# Reading a minibinder interface on NADH-quinone oxidoreductase, mutation by mutation

A lone tryptophan, set on a strand among proline, methionine and leucine side chains, is the most distinctive residue of this site on NADH-quinone oxidoreductase from Selenomonadaceae. From there the surface runs across largely nonpolar loops to a helical stretch carrying a glutamate. A 68-residue minibinder lays two helices over it. Every structure and outcome here comes from a prediction, and no binding was measured.

Target sequence: MRTQYFSKERLAKLVEVFPKATFDAEAEEPAFIVTAADFPAVLRALKEKEGFDRLGNLTAVDWKDHIEMVYHLYNMEENVKLEVKAALDSAAPVIESATSLYPGAEFEEREVYDLMGVEFLSHPDLRRILMPDNYPAHPLRKDFVAPVPKMEGGKLVWLKKAPTS

Starting binder: SKRRQRRETLSDIKIAEDLLMEVYRRIKALVKRNGKYKRMYERIFKNYAKGMLAVIRQPKDKYKALLQ

Folding the sequences together gives this model.
Amino acid sequence: MRTQYFSKERLAKLVEVFPKATFDAEAEEPAFIVTAADFPAVLRALKEKEGFDRLGNLTAVDWKDHIEMVYHLYNMEENVKLEVKAALDSAAPVIESATSLYPGAEFEEREVYDLMGVEFLSHPDLRRILMPDNYPAHPLRKDFVAPVPKMEGGKLVWLKKAPTS
Amino acid sequence: SKRRQRRETLSDIKIAEDLLMEVYRRIKALVKRNGKYKRMYERIFKNYAKGMLAVIRQPKDKYKALLQ
Repeated sequence: MRTQYFSKERLAKLVEVFPKATFDAEAEEPAFIVTAADFPAVLRALKEKEGFDRLGNLTAVDWKDHIEMVYHLYNMEENVKLEVKAALDSAAPVIESATSLYPGAEFEEREVYDLMGVEFLSHPDLRRILMPDNYPAHPLRKDFVAPVPKMEGGKLVWLKKAPTS
Repeated sequence: SKRRQRRETLSDIKIAEDLLMEVYRRIKALVKRNGKYKRMYERIFKNYAKGMLAVIRQPKDKYKALLQ
């Protein structure tokens, strides 16, 4: 049985509640685009009022001037899916953790923190999951420059490449 | 200098080897959990490992193979 996409009529009703949110009415499966500030309330409404009881996954995309968070939500009873997106400032990417509503988000948020540098507020254990704890960079960022390891006083430290100067 | 060939140099190599293998084990665990990003994780590891192998002046063949 094919999973259906959340209807544009129901998206339009959500925009009445969250007037800063948008979706492309011409797209076949439009993402629900929300602000980072509205995100916690939007997720709560989707889970509690629209029955989105499962987070399938979350990812981040680096567009240089912003980082786009992408959440794939499922209403298992209705067999309906929805994609939620929020843009974050690339210089200080911060969003509320989804773990209060979807505990299964814990590891994927750590991965996004580690690799993209997104801070998840209220996350129960936000720390790197792949790179060393003191690693000073986020490998999936488009501006990533690999830091150089160096031994100083018997301790491994990381040196970033200086800009051309 | 000649002091870099002393016990500190050997300890530094061991520290670098342990950290290299720690990230390698973390990547294997992540690939097992979510195999569709395997190529991405391996690319991240190869870049990390290249830097770490420069600290390991005489890397064992098994560490060089991690870059393949």

Each round makes one mutation in the binder and compares it with the reference, meaning the best design so far.

## Round 1: Val23Leu

Val23Leu ranks worse than the starting design. On binder helix 1, valine rests against the target's Pro132, while leucine touches its Leu130 instead. Both side chains are hydrophobic, so the likely issue is shape, with the shorter one better suited to the space beside the proline.

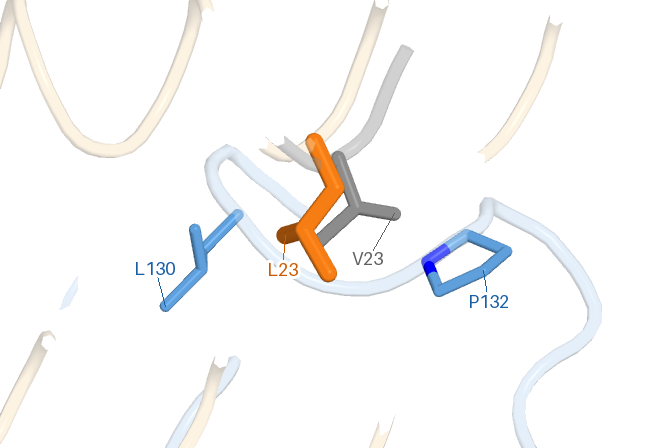
Val23Leu near target Leu130 and Pro132, with the old side chain in gray, the new one in orange and target residues in blue. The close-ups each come from a single predicted structure, whose polar contacts are dashed; the discussion ignores those that don't recur across predictions.

## Round 2: Tyr48Val

The predicted effect of Tyr48Val is strongly negative. Tyr48, on binder helix 2, nestles among the target's Met131, Pro132, Tyr135 and Trp158. With valine, the binder can no longer be placed reliably. A small branched side chain probably leaves most of the ring's space empty.

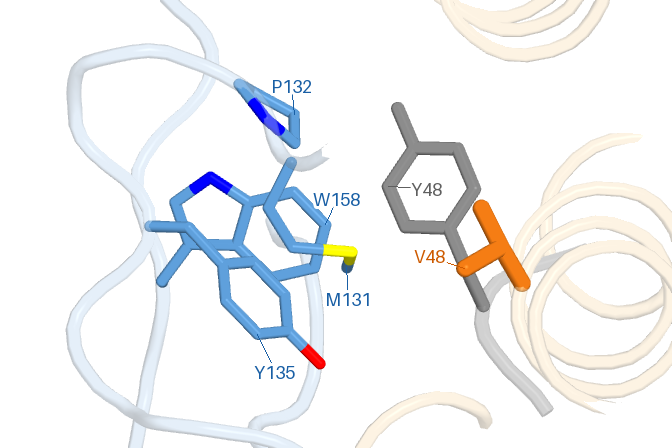
Tyr48Val laid onto the reference pose, with target Met131, Pro132, Tyr135 and Trp158.

## Round 3: Asp12Pro

With Asp12Pro, the design ranks worse. Either residue touches the target's Met151, so the contacts do not explain the drop. Proline lacks the backbone hydrogen that helical hydrogen bonding uses, and it may distort helix 1.

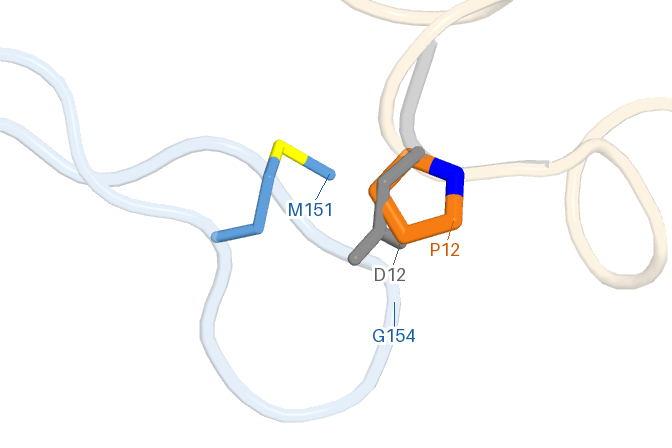
Asp12Pro beside target Met151 and Gly154.

## Round 4: Leu30Trp

Leu30Trp ranks far worse. The helix 1 leucine lies against Ile129 and Leu130 of a target loop, and the tryptophan variant has no dependable binding position. The rigid double ring is presumably too large for this spot.

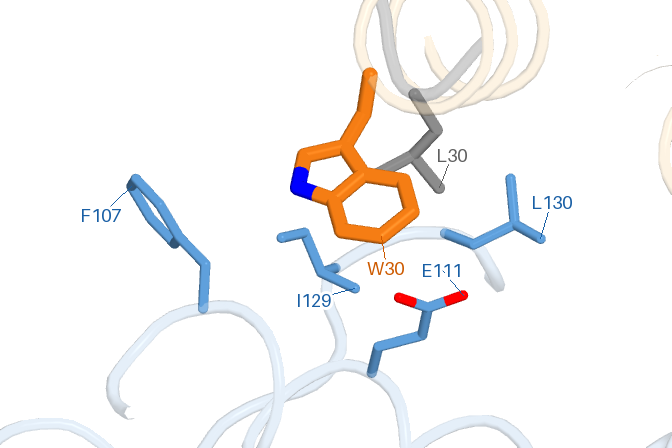
Leu30Trp overlaid on the reference pose, with target Phe107, Glu111, Ile129 and Leu130.

## Round 5: Ile44Trp

Ile44Trp has a large negative predicted effect. From helix 2, isoleucine reaches into a hydrophobic cluster formed by the target's Leu115, Leu130, Met131, Pro139 and Leu140. With tryptophan, the placement of the binder becomes uncertain, which suggests that the cluster has little spare room.

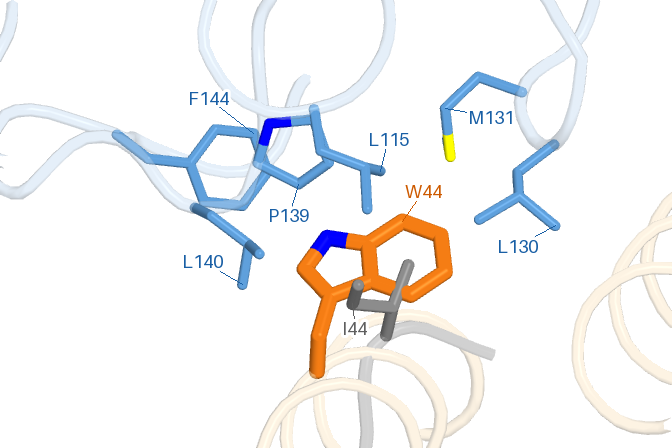
Ile44Trp among target Leu115, Leu130, Met131, Pro139, Leu140 and Phe144.

## Round 6: Tyr48Asp

Tyr48Asp ranks far worse than the reference, which is still the starting design. No trustworthy complex emerges once aspartate replaces the ring beside the target's Pro132 and Trp158. Like valine, it probably underfills the pocket, and burying its negative charge would add a further cost.

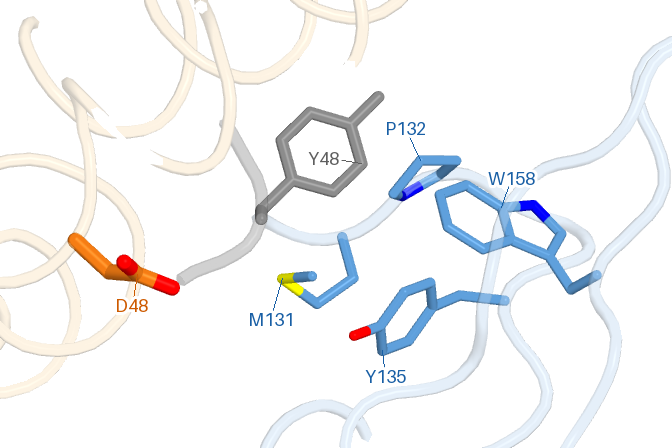
Tyr48Asp placed on the reference pose, with target Met131, Pro132, Tyr135 and Trp158.

## Round 7: Ile15Arg

For Ile15Arg, the predicted effect is negative. Isoleucine on helix 1 contacts the target's Met151 and Gly154, whereas arginine keeps only Met151. Glycine lets a neighbour approach the backbone closely, and a compact nonpolar side chain may use that opening better than a long, charged one.

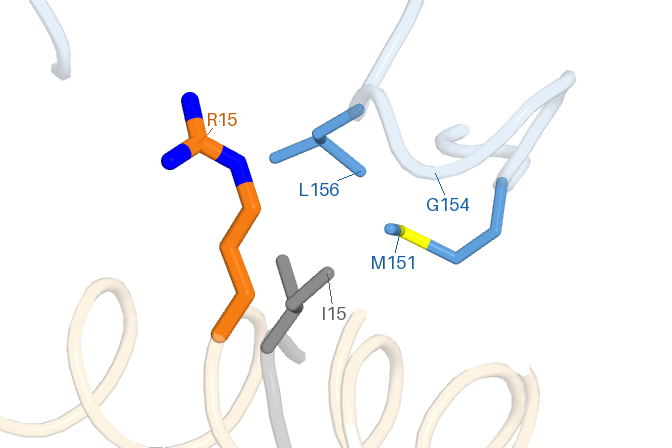
Ile15Arg with target Met151, Gly154 and Leu156.

## Round 8: Tyr48Phe

Tyr48Phe ranks better and becomes the reference. Phenylalanine keeps the same target partners: Met131, Pro132, Tyr135 and Trp158. Elsewhere, binder Leu19 now touches target Pro132, and binder Arg26 gains a salt bridge with target Asp133 while losing its hydrogen bond to the target's Leu130 backbone.

Only a hydroxyl is removed, so a reasonable reading is that this pocket wants the ring without its polar tip. The shifts along helix 1 may also contribute.

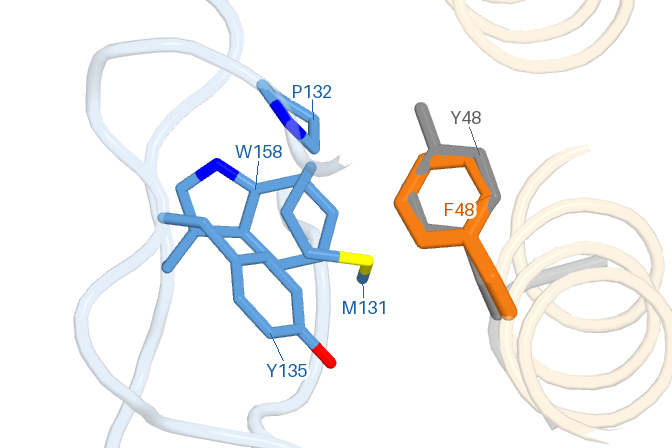
Tyr48Phe among target Met131, Pro132, Tyr135 and Trp158.

## Round 9: Phe48Trp

Against the new reference, Phe48Trp ranks far worse. Tryptophan meets the same target residues as phenylalanine, so the contacts alone give no explanation. Its larger ring may fit only with strain. Taken with valine and aspartate, this points to a pocket sized for a single six-membered ring.

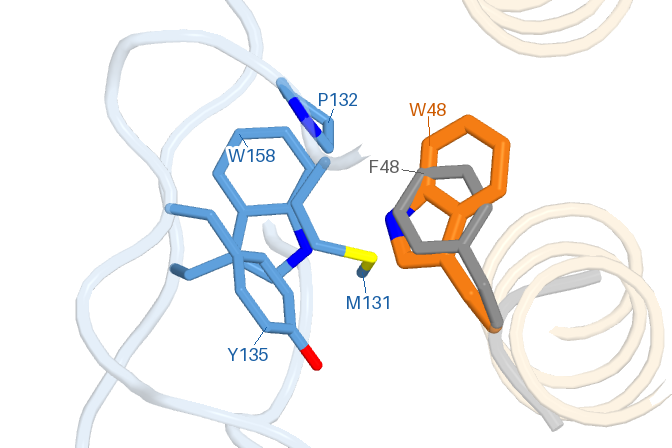
Phe48Trp with target Met131, Pro132, Tyr135 and Trp158.

## Round 10: Val55Leu

Val55Leu leaves the ranking essentially unchanged, and valine stays. On helix 2, valine touches the target's Pro149, and leucine extends to Met151 and Leu156 as well. There seems to be room here, but touching more residues does not automatically improve a design.

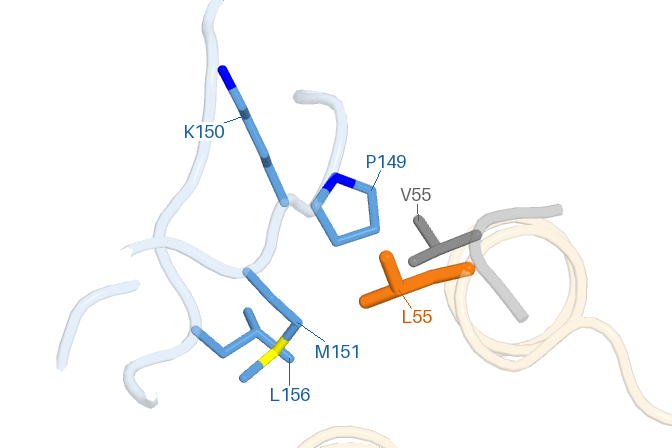
Val55Leu beside target Pro149, Lys150, Met151 and Leu156.

## Round 11: Met52Gln

The predicted effect of Met52Gln is large and negative. This helix 2 methionine lies across the target's Pro149, Leu156 and Trp158, and the glutamine variant cannot be positioned with confidence. The two side chains are similar in length, so polarity is the likely cause: an amide would shed water here with little hydrogen bonding in return.

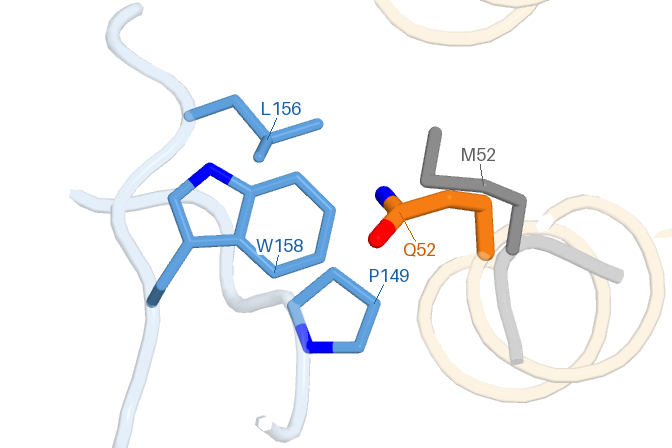
Met52Gln laid onto the reference pose, with target Pro149, Leu156 and Trp158.

## Round 12: Ile44Lys

Ile44Lys ranks far worse. In the current reference, isoleucine sits against the target's Leu115, Leu130, Pro139 and Leu140, and with lysine the complex has no reliable arrangement. Tryptophan suggests a limit on bulk at this position, and lysine suggests that buried charge is also poorly tolerated.

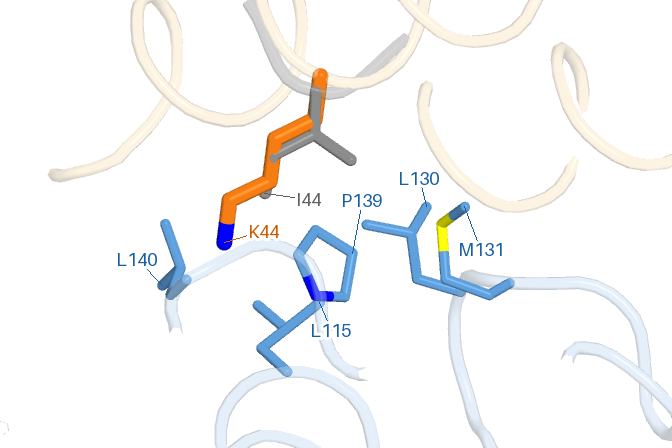
Ile44Lys overlaid on the reference pose, with target Leu115, Leu130, Met131, Pro139 and Leu140.

## Round 13: Ile15Glu

Ile15Glu brings a strongly negative predicted effect. Like arginine, glutamate keeps the target's Met151 and loses Gly154. Since both charges fare badly, the position probably prefers a nonpolar side chain.

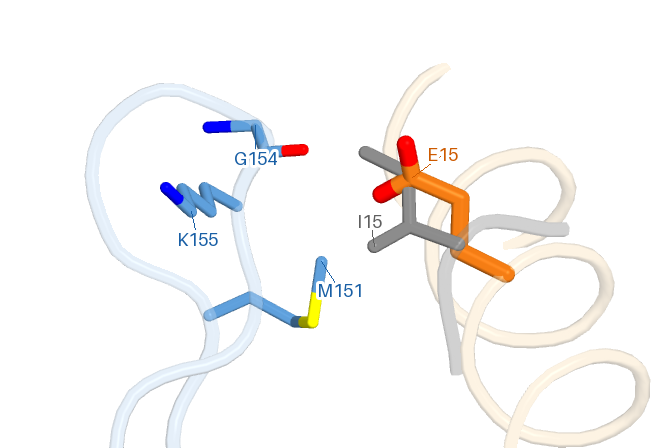
Ile15Glu near target Met151, Gly154 and Lys155.

## Round 14: Tyr37Lys

The predicted effect of Tyr37Lys is positive, and it joins Phe48 in the reference. In the binder's loop, tyrosine only grazes the target's Asn57 and Thr59. Lysine instead forms a salt bridge with target Glu111, and binder Leu30 gains contact with target Phe107. Trading a marginal contact for a complementary charge pair plausibly accounts for the gain.

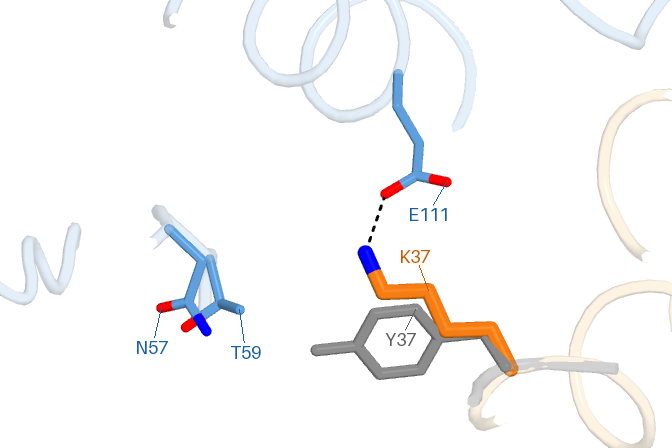
Tyr37Lys with target Asn57, Thr59 and Glu111.

## Round 15: Leu20Phe

Leu20Phe ranks about level with the reference and is not kept. Neither side chain at this helix 1 position makes consistent contact with the target, which may be why the swap matters little. Binder Phe48 loses its contact with target Tyr135, at no evident cost.

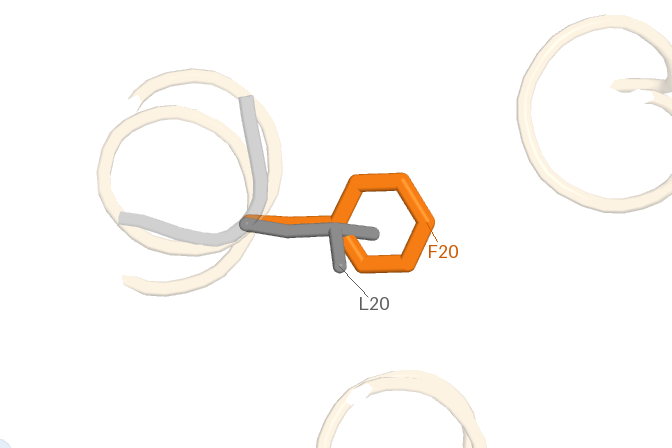
Leu20Phe, with no target residue near enough to be drawn.

## Round 16: Pro59Leu

Pro59Leu ranks better and is carried forward. Proline in helix 2 has no lasting target contact, while leucine reaches the target's Met151, which binder Val55 now does not touch. The benefit could come from the new hydrophobic contact, from a more regular helix without proline, or from both.

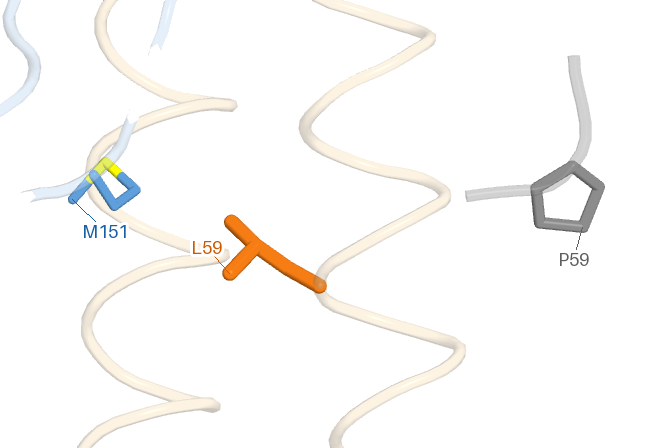
Pro59Leu beside target Met151, with the previous binder laid onto the new pose.

## The final design

The best design overall is Tyr37Lys/Tyr48Phe/Pro59Leu. It ranks far better than the start, and its interface is predicted with confidence.

Final binder: SKRRQRRETLSDIKIAEDLLMEVYRRIKALVKRNGKKKRMYERIFKNFAKGMLAVIRQLKDKYKALLQ

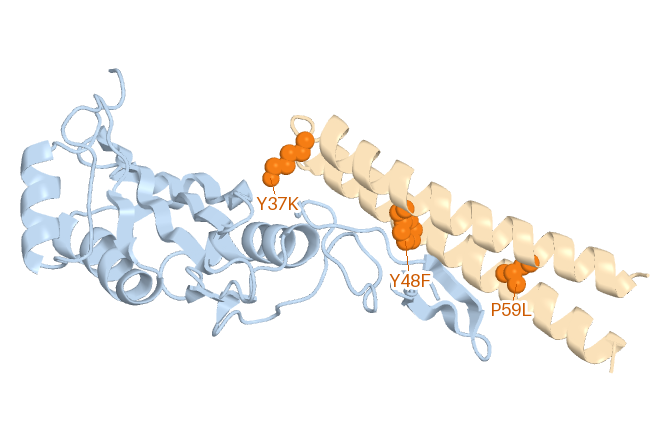
The whole final complex, with the target in pale blue, the binder in pale orange and binder Lys37, Phe48 and Leu59 as orange spheres.

## What this target wants from a binder

The predictions favor a closely fitted hydrophobic face on binder helix 2. That means isoleucine at 44 for the leucine-rich cluster, phenylalanine at 48 beside target Pro132 and Trp158, and methionine at 52 over the strands. Leucine at 59 extends that face to target Met151, and position 55 accepts valine or leucine.

On helix 1, they favor modestly sized aliphatic residues: Ile15, Val23 and Leu30. Polar groups belong where they have partners, as binder Lys37 does in target Glu111. The binder's Tyr41 also hydrogen bonds to that glutamate, and its Arg26 to the backbone of target Leu130 and Met131, although neither position is varied here.

The changes to avoid, by these predictions, are tryptophan at binder positions 30, 44 or 48, charge at 15, 44 or 48, loss of the ring at 48, glutamine at 52, leucine at 23 and proline at helical positions 12 and 59.